# Nanobody substitutions against a Mesorhizobium glycosyltransferase

The target is a glycosyltransferase family 1 protein from Mesorhizobium sp.

Target sequence: MRILMVTDAWRPQVNGVVHTLERLTETLKSFDVAVDFLTPNIFRTLPLPTYPDIRLALTTPGHVARLIDAGKADHIHIVTEGPLGIMARRYCRNAGRPFTTSYHTRFPEYLSARLPVPESWAYRWLRDFHNSGQGTLVATQSLADDLSARGFTKLRPWTRGVDTDHFRPDKKKDLGFPGPVFLCVGRVANDLREASLAALNVDRAEARERAMRYSWKACAEMFLDTVEEALGTTRKLAA

Starting nanobody, numbered sequentially along the chain: EVQLVESGGGVVQPGGSLRLSCVASRISFVYLLMAWYRQTPGNQRDWLATINYDGDANYADSVKGRFTVSRDNAKNTVYLQMNSLRPEDTALYYCRDENTGYWGQGTLVTVSS

Predicted structure:
């Protein structure tokens, strides 16, 4: 299976979205899933007049549509709601193709704090954007619950893996807690605690590596379940 | 991961021509923004040309009119046709996918009498 990820956030940016996509793609190789990326990097850019280090990609909906058609992906996943995400959604709706999306941040609150744009208008636009797809992966259960209360449908809470390079237990002070080192990341921390307890005779580094591999495998499985439901196919059913 | 392999480098006399090739694999060729760079010892890699899937090409002023980039989508290959070669064109030539940031290993071009 070949999946096209459409994202306005890509290298050389260093952020949680880019990191998630890189880890997910690597993990998906073990499921015989190839991933391609449609990103701003493949287009010509212009510098912004007041922010010359920020570059605006030059493209059109027609150009984006031709690139998506030429790639012949089995499935389209729209990662972000920026210009490429908007153009990819337009393509999918015009072509009658199902698609899935991700919802990563509380952008309406951020926007409303800085501009005279009511949060309700931003949420209405995002709701219409994501509800036009066949499923939306949401970073946390609390965000999924809030979006559901605002009329978003087809939400799938999505467990992300943990990047241990950003959480280095060797730099934490010993606070006198017995047992395994705890990582302060919600759902993932619970998964790591269970894996550590099961591996009582395994050293701390080996237990962490095993728990990390399990977490990203579960993330990839949840992603693929959403994709297959969107395609009208069912993953191999558990007996 | 993208895999890029350059070929076609060699020794040529001033005024001569060479055609470099770069074969891409393990990614959909349609999403590659292919570029050519060159590097002399002790210097940074200099951008020369860029070509997208549709064949839209851009060139550095230093090579415009002498170098031509092209692509063969059926063969997943990008070419750099270098004409009117000069001794200052002697360098290690690389292809790069600007979308992923991956580099080839390079092919050496030597222009000498």
């Amino acid at each position: 299976m070949r999946i096209l990820m459409v994202t306005d956030a890509w290298r050389p940016q260093v952020n949680g979205v880019v990191h998630t996509l890189e880890r997910l793609t690597e993990t998906l190789k073990s499921f015989d899933v190839a991933v391609d990326f449609l990103t701003p990097n493949i287009f010509r850019t212009l510098p912004l007049p007041t922010y010359p280090d920020i570059r605006l990609a030059l493209t059109t909906p027609g150009h984006v549509a031709r690139l998506i058609d030429a790639g012949k992906a089995d499935h389209i996943h729209i990662v972000t709601e920026g210009p490429l995400g908007i153009m990819a959604r337009r393509y999918c709706r015009n072509a009658g193709r199902p698609f899935t999306t991700s919802y990563h941040t509380r952008f309406p609150e951020y926007l409303s704090a800085r501009l005279p744009v009511p949060e309700s208008w931003a949420y209405r636009w995002l709701r219409d954007f994501h509800n036009s797809g066949q499923g939306t992966l949401v970073a946390t259960q609390s965000l999924a619950d809030d979006l559901s209360a605002r009329g978003f449908t087809k939400l799938r809470p999505w467990t992300r893996g943990v990047d241990t390079d950003h959480f280095r237990p060797d730099k934490k002070k010993d606070l006198g807690f017995p047992g395994p080192v705890f990582l302060c990341v919600g759902r993932v921390a619970n998964d790591l605690r269970e894996a550590s307890l099961a591996a009582l005779n395994v050293d701390r580094a080996e237990a962490r590596e095993r728990a990390m591999r399990y977490s990203w495998k579960a993330c990839a499985e949840m992603f693929l379940d959403t994709v297959e439901e969107a395609l009208g196919t069912t993953r191999k059913l558990a007996a | 991961e993208v895999q890029l392999v350059e070929s076609g480098g060699g020794v040529v006399q001033p005024g001569g021509s060479l055609r470099l090739s770069c074969v891409a694999s393990r990614i959909s060729f349609v999403y590659l923004l292919m570029a050519w760079y060159r590097q002399t010892p002790g210097n940074q890699r200099d951008w020369l040309a860029t070509i997208n899937y549709d064949g839209d090409a851009n060139y550095a002023d230093s090579v415009k009119g002498r170098f031509t980039v092209s692509r063969d989508n059926a063969k997943n290959t990008v070419y750099l046709q270098m004409n009117s070669l000069r001794p200052e064109d002697t360098a290690l030539y690389y292809c790069r996918d600007e979308n992923t940031g991956y580099w080839g290993q390079g092919t050496l071009v030597t222009v000498s009498s």

All structures and binding effects described here are computed rather than measured.

## S28A

Here S28A raises predicted binding. The binder's S28, in CDR1, only grazes the target's R2, D36 and G71, whereas A28 forms a hydrogen bond from its backbone to D36. Removing the hydroxyl may let the loop settle closer to the target strand carrying D36. This variant becomes the reference.

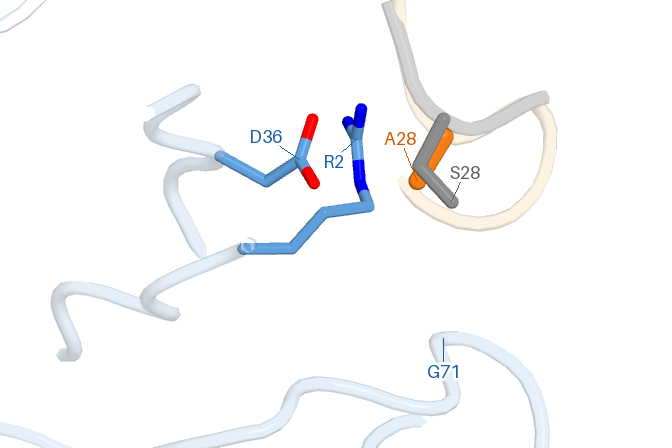
S28A beside target R2, D36 and G71, with the old side chain in gray, the new one in orange and target residues in blue. Dashes in these pictures mark polar contacts in a single prediction; only those that persist from model to model count as bonds in the text.

## V30L and Y31F

Combining V30L and Y31F brings a large loss of predicted affinity. In the reference, V30 rests against the target's helical L67 and A70. Its CDR1 neighbor Y31 lies among target L4, D36, L38, L67 and G71 and hydrogen-bonds to the L67 backbone.

The variant has no reliably modelled pose. Phenylalanine lacks the hydroxyl needed for that bond, and leucine may crowd the helix, but the two effects cannot be separated.

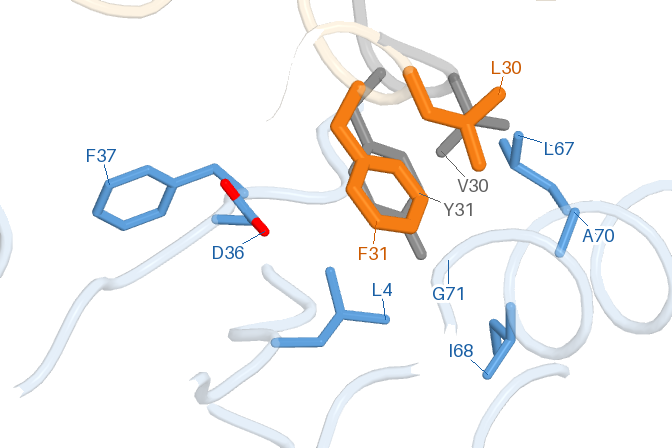
V30L and Y31F with target L4, D36, L67, A70 and G71.

## T100Y

The T100Y variant is expected to associate less readily than the reference. In CDR3, T100 hydrogen-bonds through its backbone to the target's loop residue R11. Y100 preserves this bond, leans on target F37 and adds a hydrogen bond to the F37 backbone. These apparently favorable contacts do not explain the decline, and the reference keeps threonine.

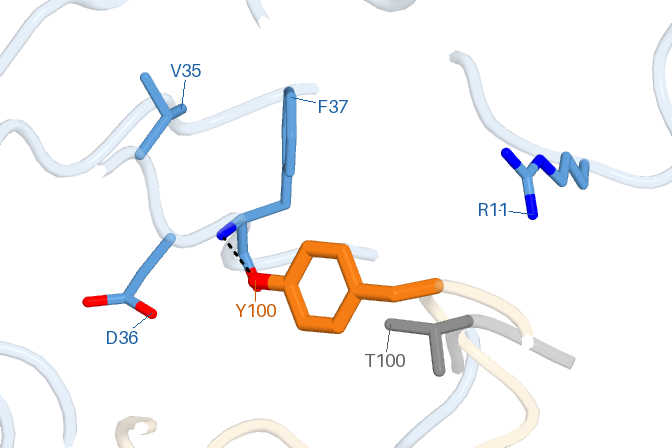
T100Y near target R11, V35, D36 and F37.

## Y31I

Once Y31I is introduced, the binder is predicted to hold the target far more loosely. No dependable pose emerges. Isoleucine is hydrophobic, but it is short and branched, so it probably cannot reach from the target's L4 and L38 strands to the L67 helix as the tyrosine ring does. Nor can its side chain bond to the L67 backbone. Y31 stays.

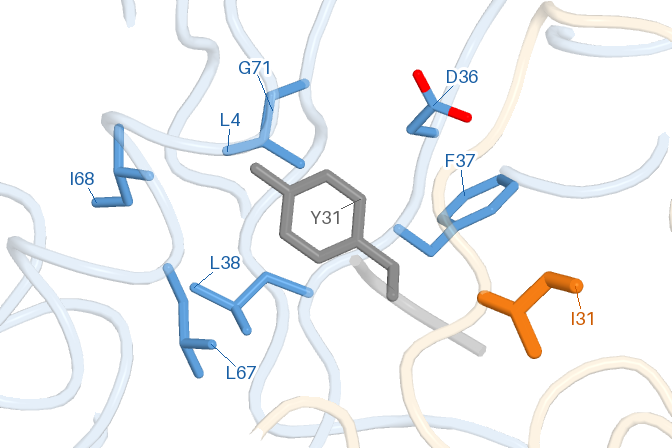
Y31I laid onto the reference pose, among target L4, D36, L38, L67 and G71.

## A28Q

With A28Q, predicted binding weakens. Glutamine lies against target R2 and D36 and hydrogen-bonds to the backbone of G71, but the backbone bond that A28 makes to D36 disappears. The longer side chain may hold CDR1 away from the strand, at a cost its new contacts do not repay.

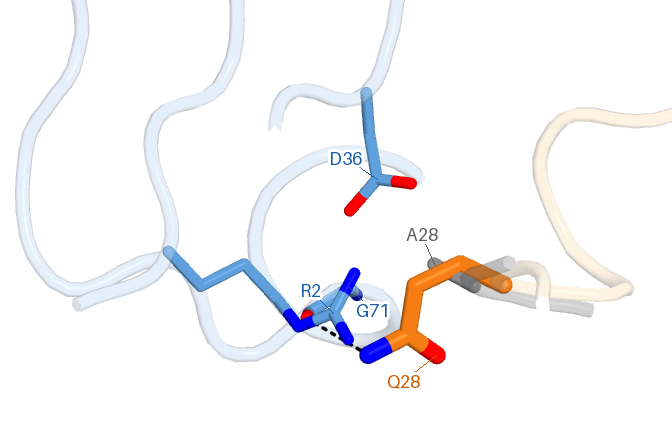
A28Q beside target R2, D36 and G71.

## L33D

Carrying L33D, the binder is expected to engage the target much less readily. The reference's L33, in CDR1, contacts target N41, while the aspartate variant cannot be placed with confidence. A plausible reason is that a carboxylate next to N41 and the hydrophobic I42 gives up water without finding a compensating charge. The substitution is dropped.

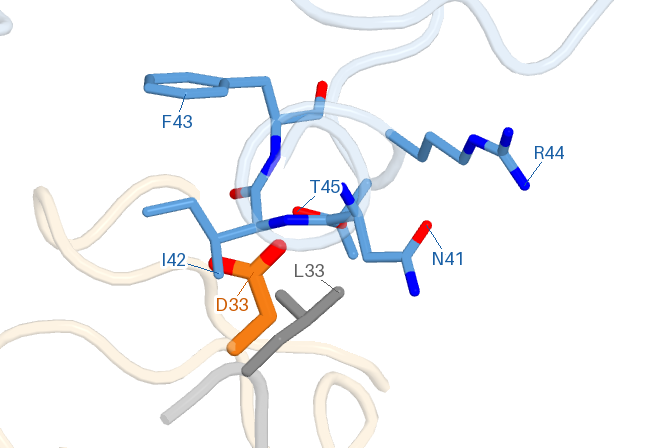
L33D laid onto the reference pose, near target N41, I42 and R44.

## L33P

Here L33P raises predicted binding sharply. Where leucine touches target N41, proline sits against I42. Other binder residues also gain: Y31 now reaches I42, and the backbone of N99 in CDR3 hydrogen-bonds to N41.

Proline is compact, presents a nonpolar ring and restricts the backbone. Together these properties may let both loops close around this short helical stretch of the target. The new reference carries S28A and L33P.

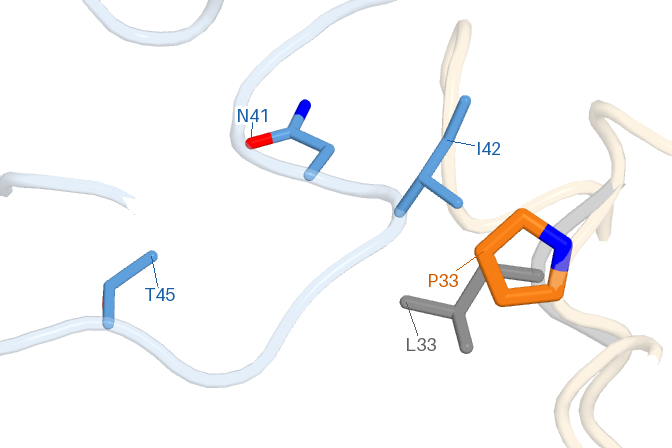
L33P near target N41, I42 and T45.

## D54E

D54E produces a large loss of predicted affinity. In CDR2, D54 hydrogen-bonds to the target's helical H63. Glutamate keeps a bond to H63 and also presses against it, so the contacts alone do not account for the loss. Its extra methylene may require a less favorable geometry to reach the same partner. D54 is retained.

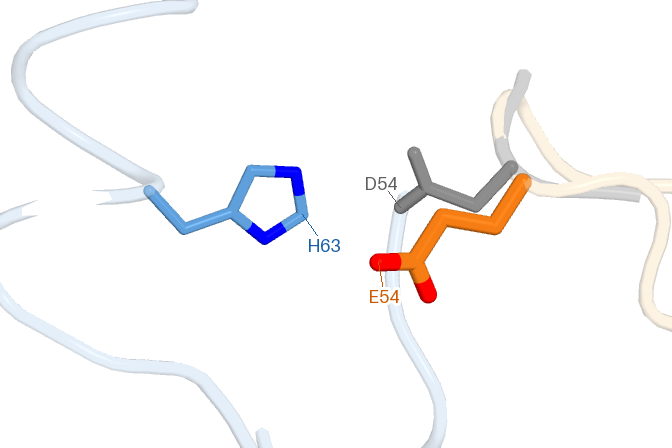
D54E at target H63, with the previous binder laid onto the new pose.

## A28G

The A28G variant is predicted to associate less readily than the reference. G28 only brushes target R2 and D36, without the backbone bond to D36, and the binder's V30 loses contact with target L67. Glycine probably leaves CDR1 too flexible. Since serine and glutamine also fare worse than alanine, a small nonpolar side chain seems to suit this position.

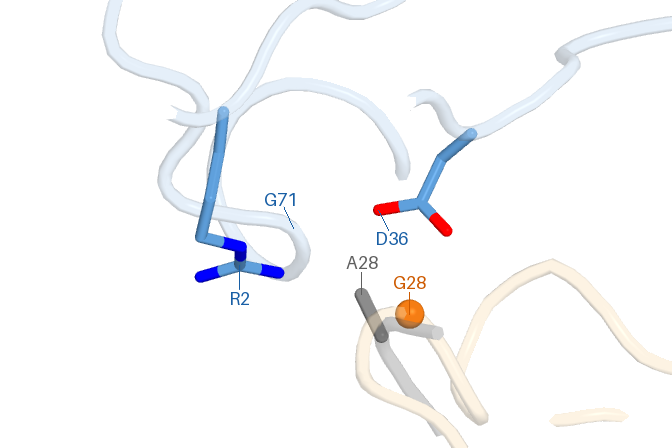
A28G beside target R2, D36 and G71.

## P33H

Once P33H is in place, the modelled binder holds the target far more loosely. Histidine keeps proline's contact with target I42, touches N41 and hydrogen-bonds to the N41 backbone, but the binder's V30 parts from target L67. A bulkier residue without proline's backbone constraint may shift CDR1 enough to outweigh these local gains. P33 stays.

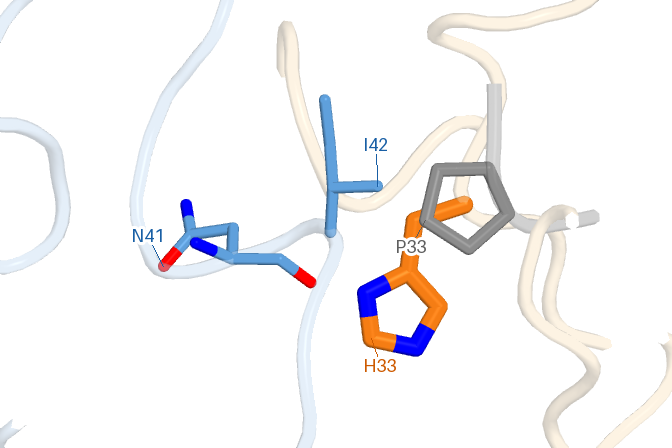
P33H against target N41 and I42.

## Y31F and D54A

With Y31F and D54A together, predicted binding weakens greatly. No trustworthy pose remains. The pair removes two side-chain hydrogen bonds to the same target helix, from Y31 to the L67 backbone and from D54 to H63. Either could matter, and because Y31F again has a companion substitution, the value of the hydroxyl alone is unresolved.

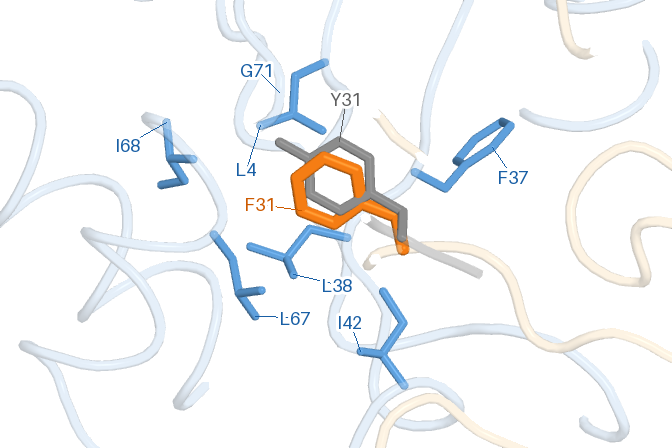
Y31F from the double variant, among target L4, L38, I42, L67 and G71.

## Y31I in the P33 background

Carrying Y31I alongside P33, the binder is expected to engage the target much less readily. As before, the variant yields no credible pose. The reference's tyrosine now touches target I42 in addition to its earlier partners, and proline evidently does not make up for its replacement. This supports the inference that hydrophobicity alone is insufficient at position 31.

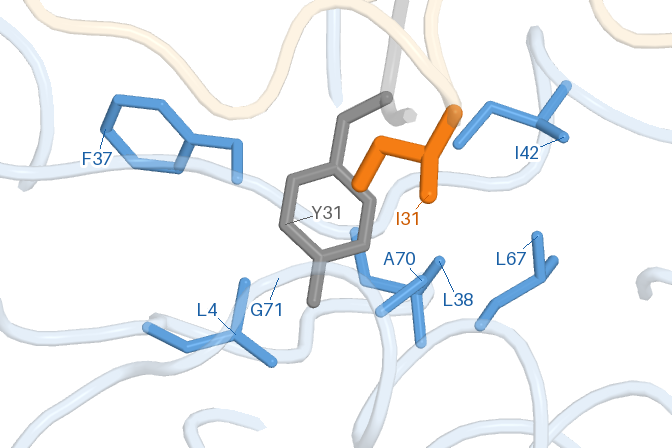
Y31I among target L4, L38, I42, L67 and G71.

## R26L

Here R26L keeps predicted binding about steady. Both arginine and leucine at this CDR1 position make only glancing contact with target R2. Exchanging a charge for a hydrophobic group probably matters little because the residue lies at the rim of the interface. The reference keeps R26.

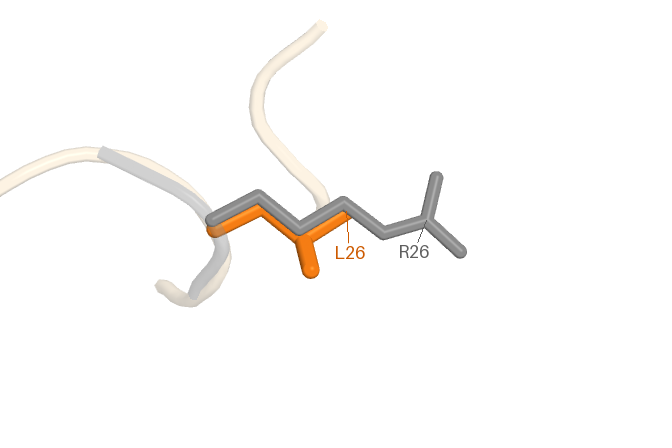
R26L, with no target residue close enough to be drawn.

## A28V and Y53F

Combining A28V and Y53F brings a large loss of predicted affinity. Valine lies against target R2 and D36 but forfeits the backbone bond to D36. In CDR2, F53 settles on target L67, whereas Y53 only skims L67 and A70. The binder's D56 gains a salt bridge with target R44, while D54 loses its bond to H63.

These changes suggest a shifted binder that trades two useful hydrogen bonds for less valuable contacts. Neither substitution can be blamed individually, and neither is kept.

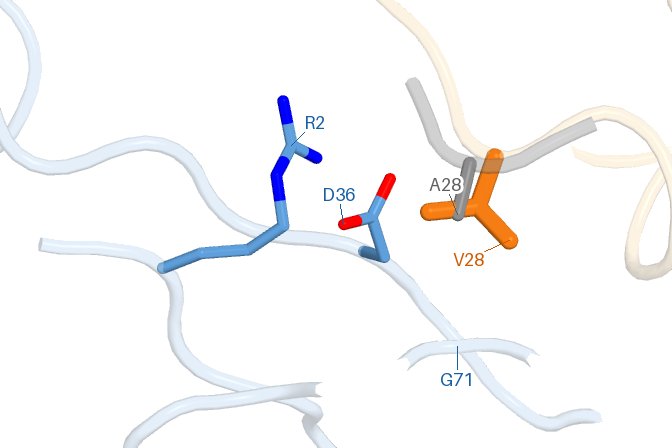
A28V from the double variant, beside target R2, D36 and G71.

## I27A and T100Y

The variant with I27A and T100Y is predicted to associate more readily than the reference. In CDR1, I27 grazes target R2, V35 and D36, and A27 grazes only D36. Y100 keeps threonine's backbone bond to R11, hydrogen-bonds to the F37 backbone and nestles against both W10 and F37.

T100Y was unfavorable earlier, when it did not reach W10. Either P33 or the smaller A27 may help the ring fit, but the gain cannot be assigned to one substitution. Both are carried forward.

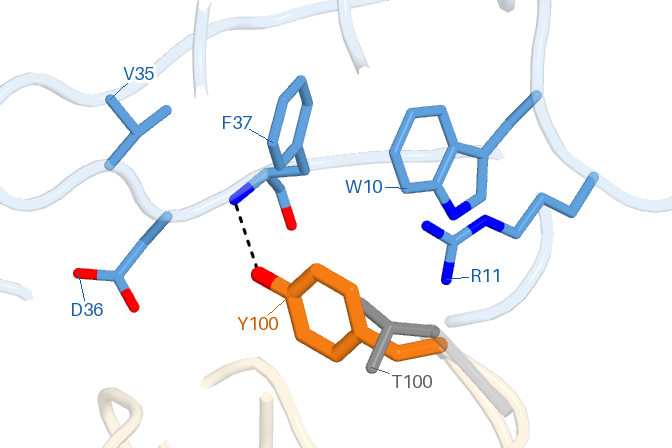
T100Y from the double variant, near target W10, R11 and F37.

## What the predictions favor

The best design overall carries I27A, S28A, L33P and T100Y. Its interface is modelled with confidence, and its predicted binding is far better than that of the starting nanobody.

Final sequence: EVQLVESGGGVVQPGGSLRLSCVASRAAFVYLPMAWYRQTPGNQRDWLATINYDGDANYADSVKGRFTVSRDNAKNTVYLQMNSLRPEDTALYYCRDENYGYWGQGTLVTVSS

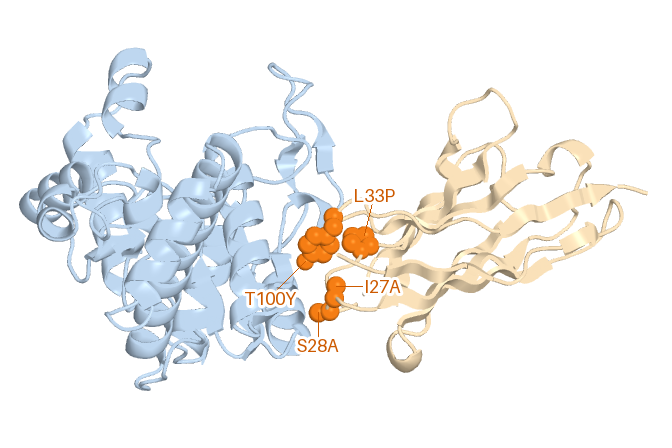
The final complex, with the target in pale blue, the binder in pale orange and the substituted side chains as orange spheres.

The predictions favor an interface centered on CDR1. Binder position 31 calls for tyrosine, whose ring spans the target's strands and helices while its hydroxyl bonds to the L67 backbone. Position 28 suits alanine, which permits a backbone bond to target D36, and position 33 suits a compact proline against I42. V30 adds nonpolar contact with L67 and A70.

In CDR2, the short aspartate at position 54 is preferred opposite target H63. In CDR3, N99, which was never varied, hydrogen-bonds to target W10, F37, T39 and N41. Tyrosine at position 100 is favored only in the setting that includes A27 and P33, while the peripheral position 26 tolerates arginine or leucine.

The predictions argue against isoleucine at 31, glycine, serine or glutamine at 28, aspartate or histidine at 33, and glutamate at 54. Extra contacts are an unreliable guide on this target, especially when they come at the expense of those holding CDR1 in place.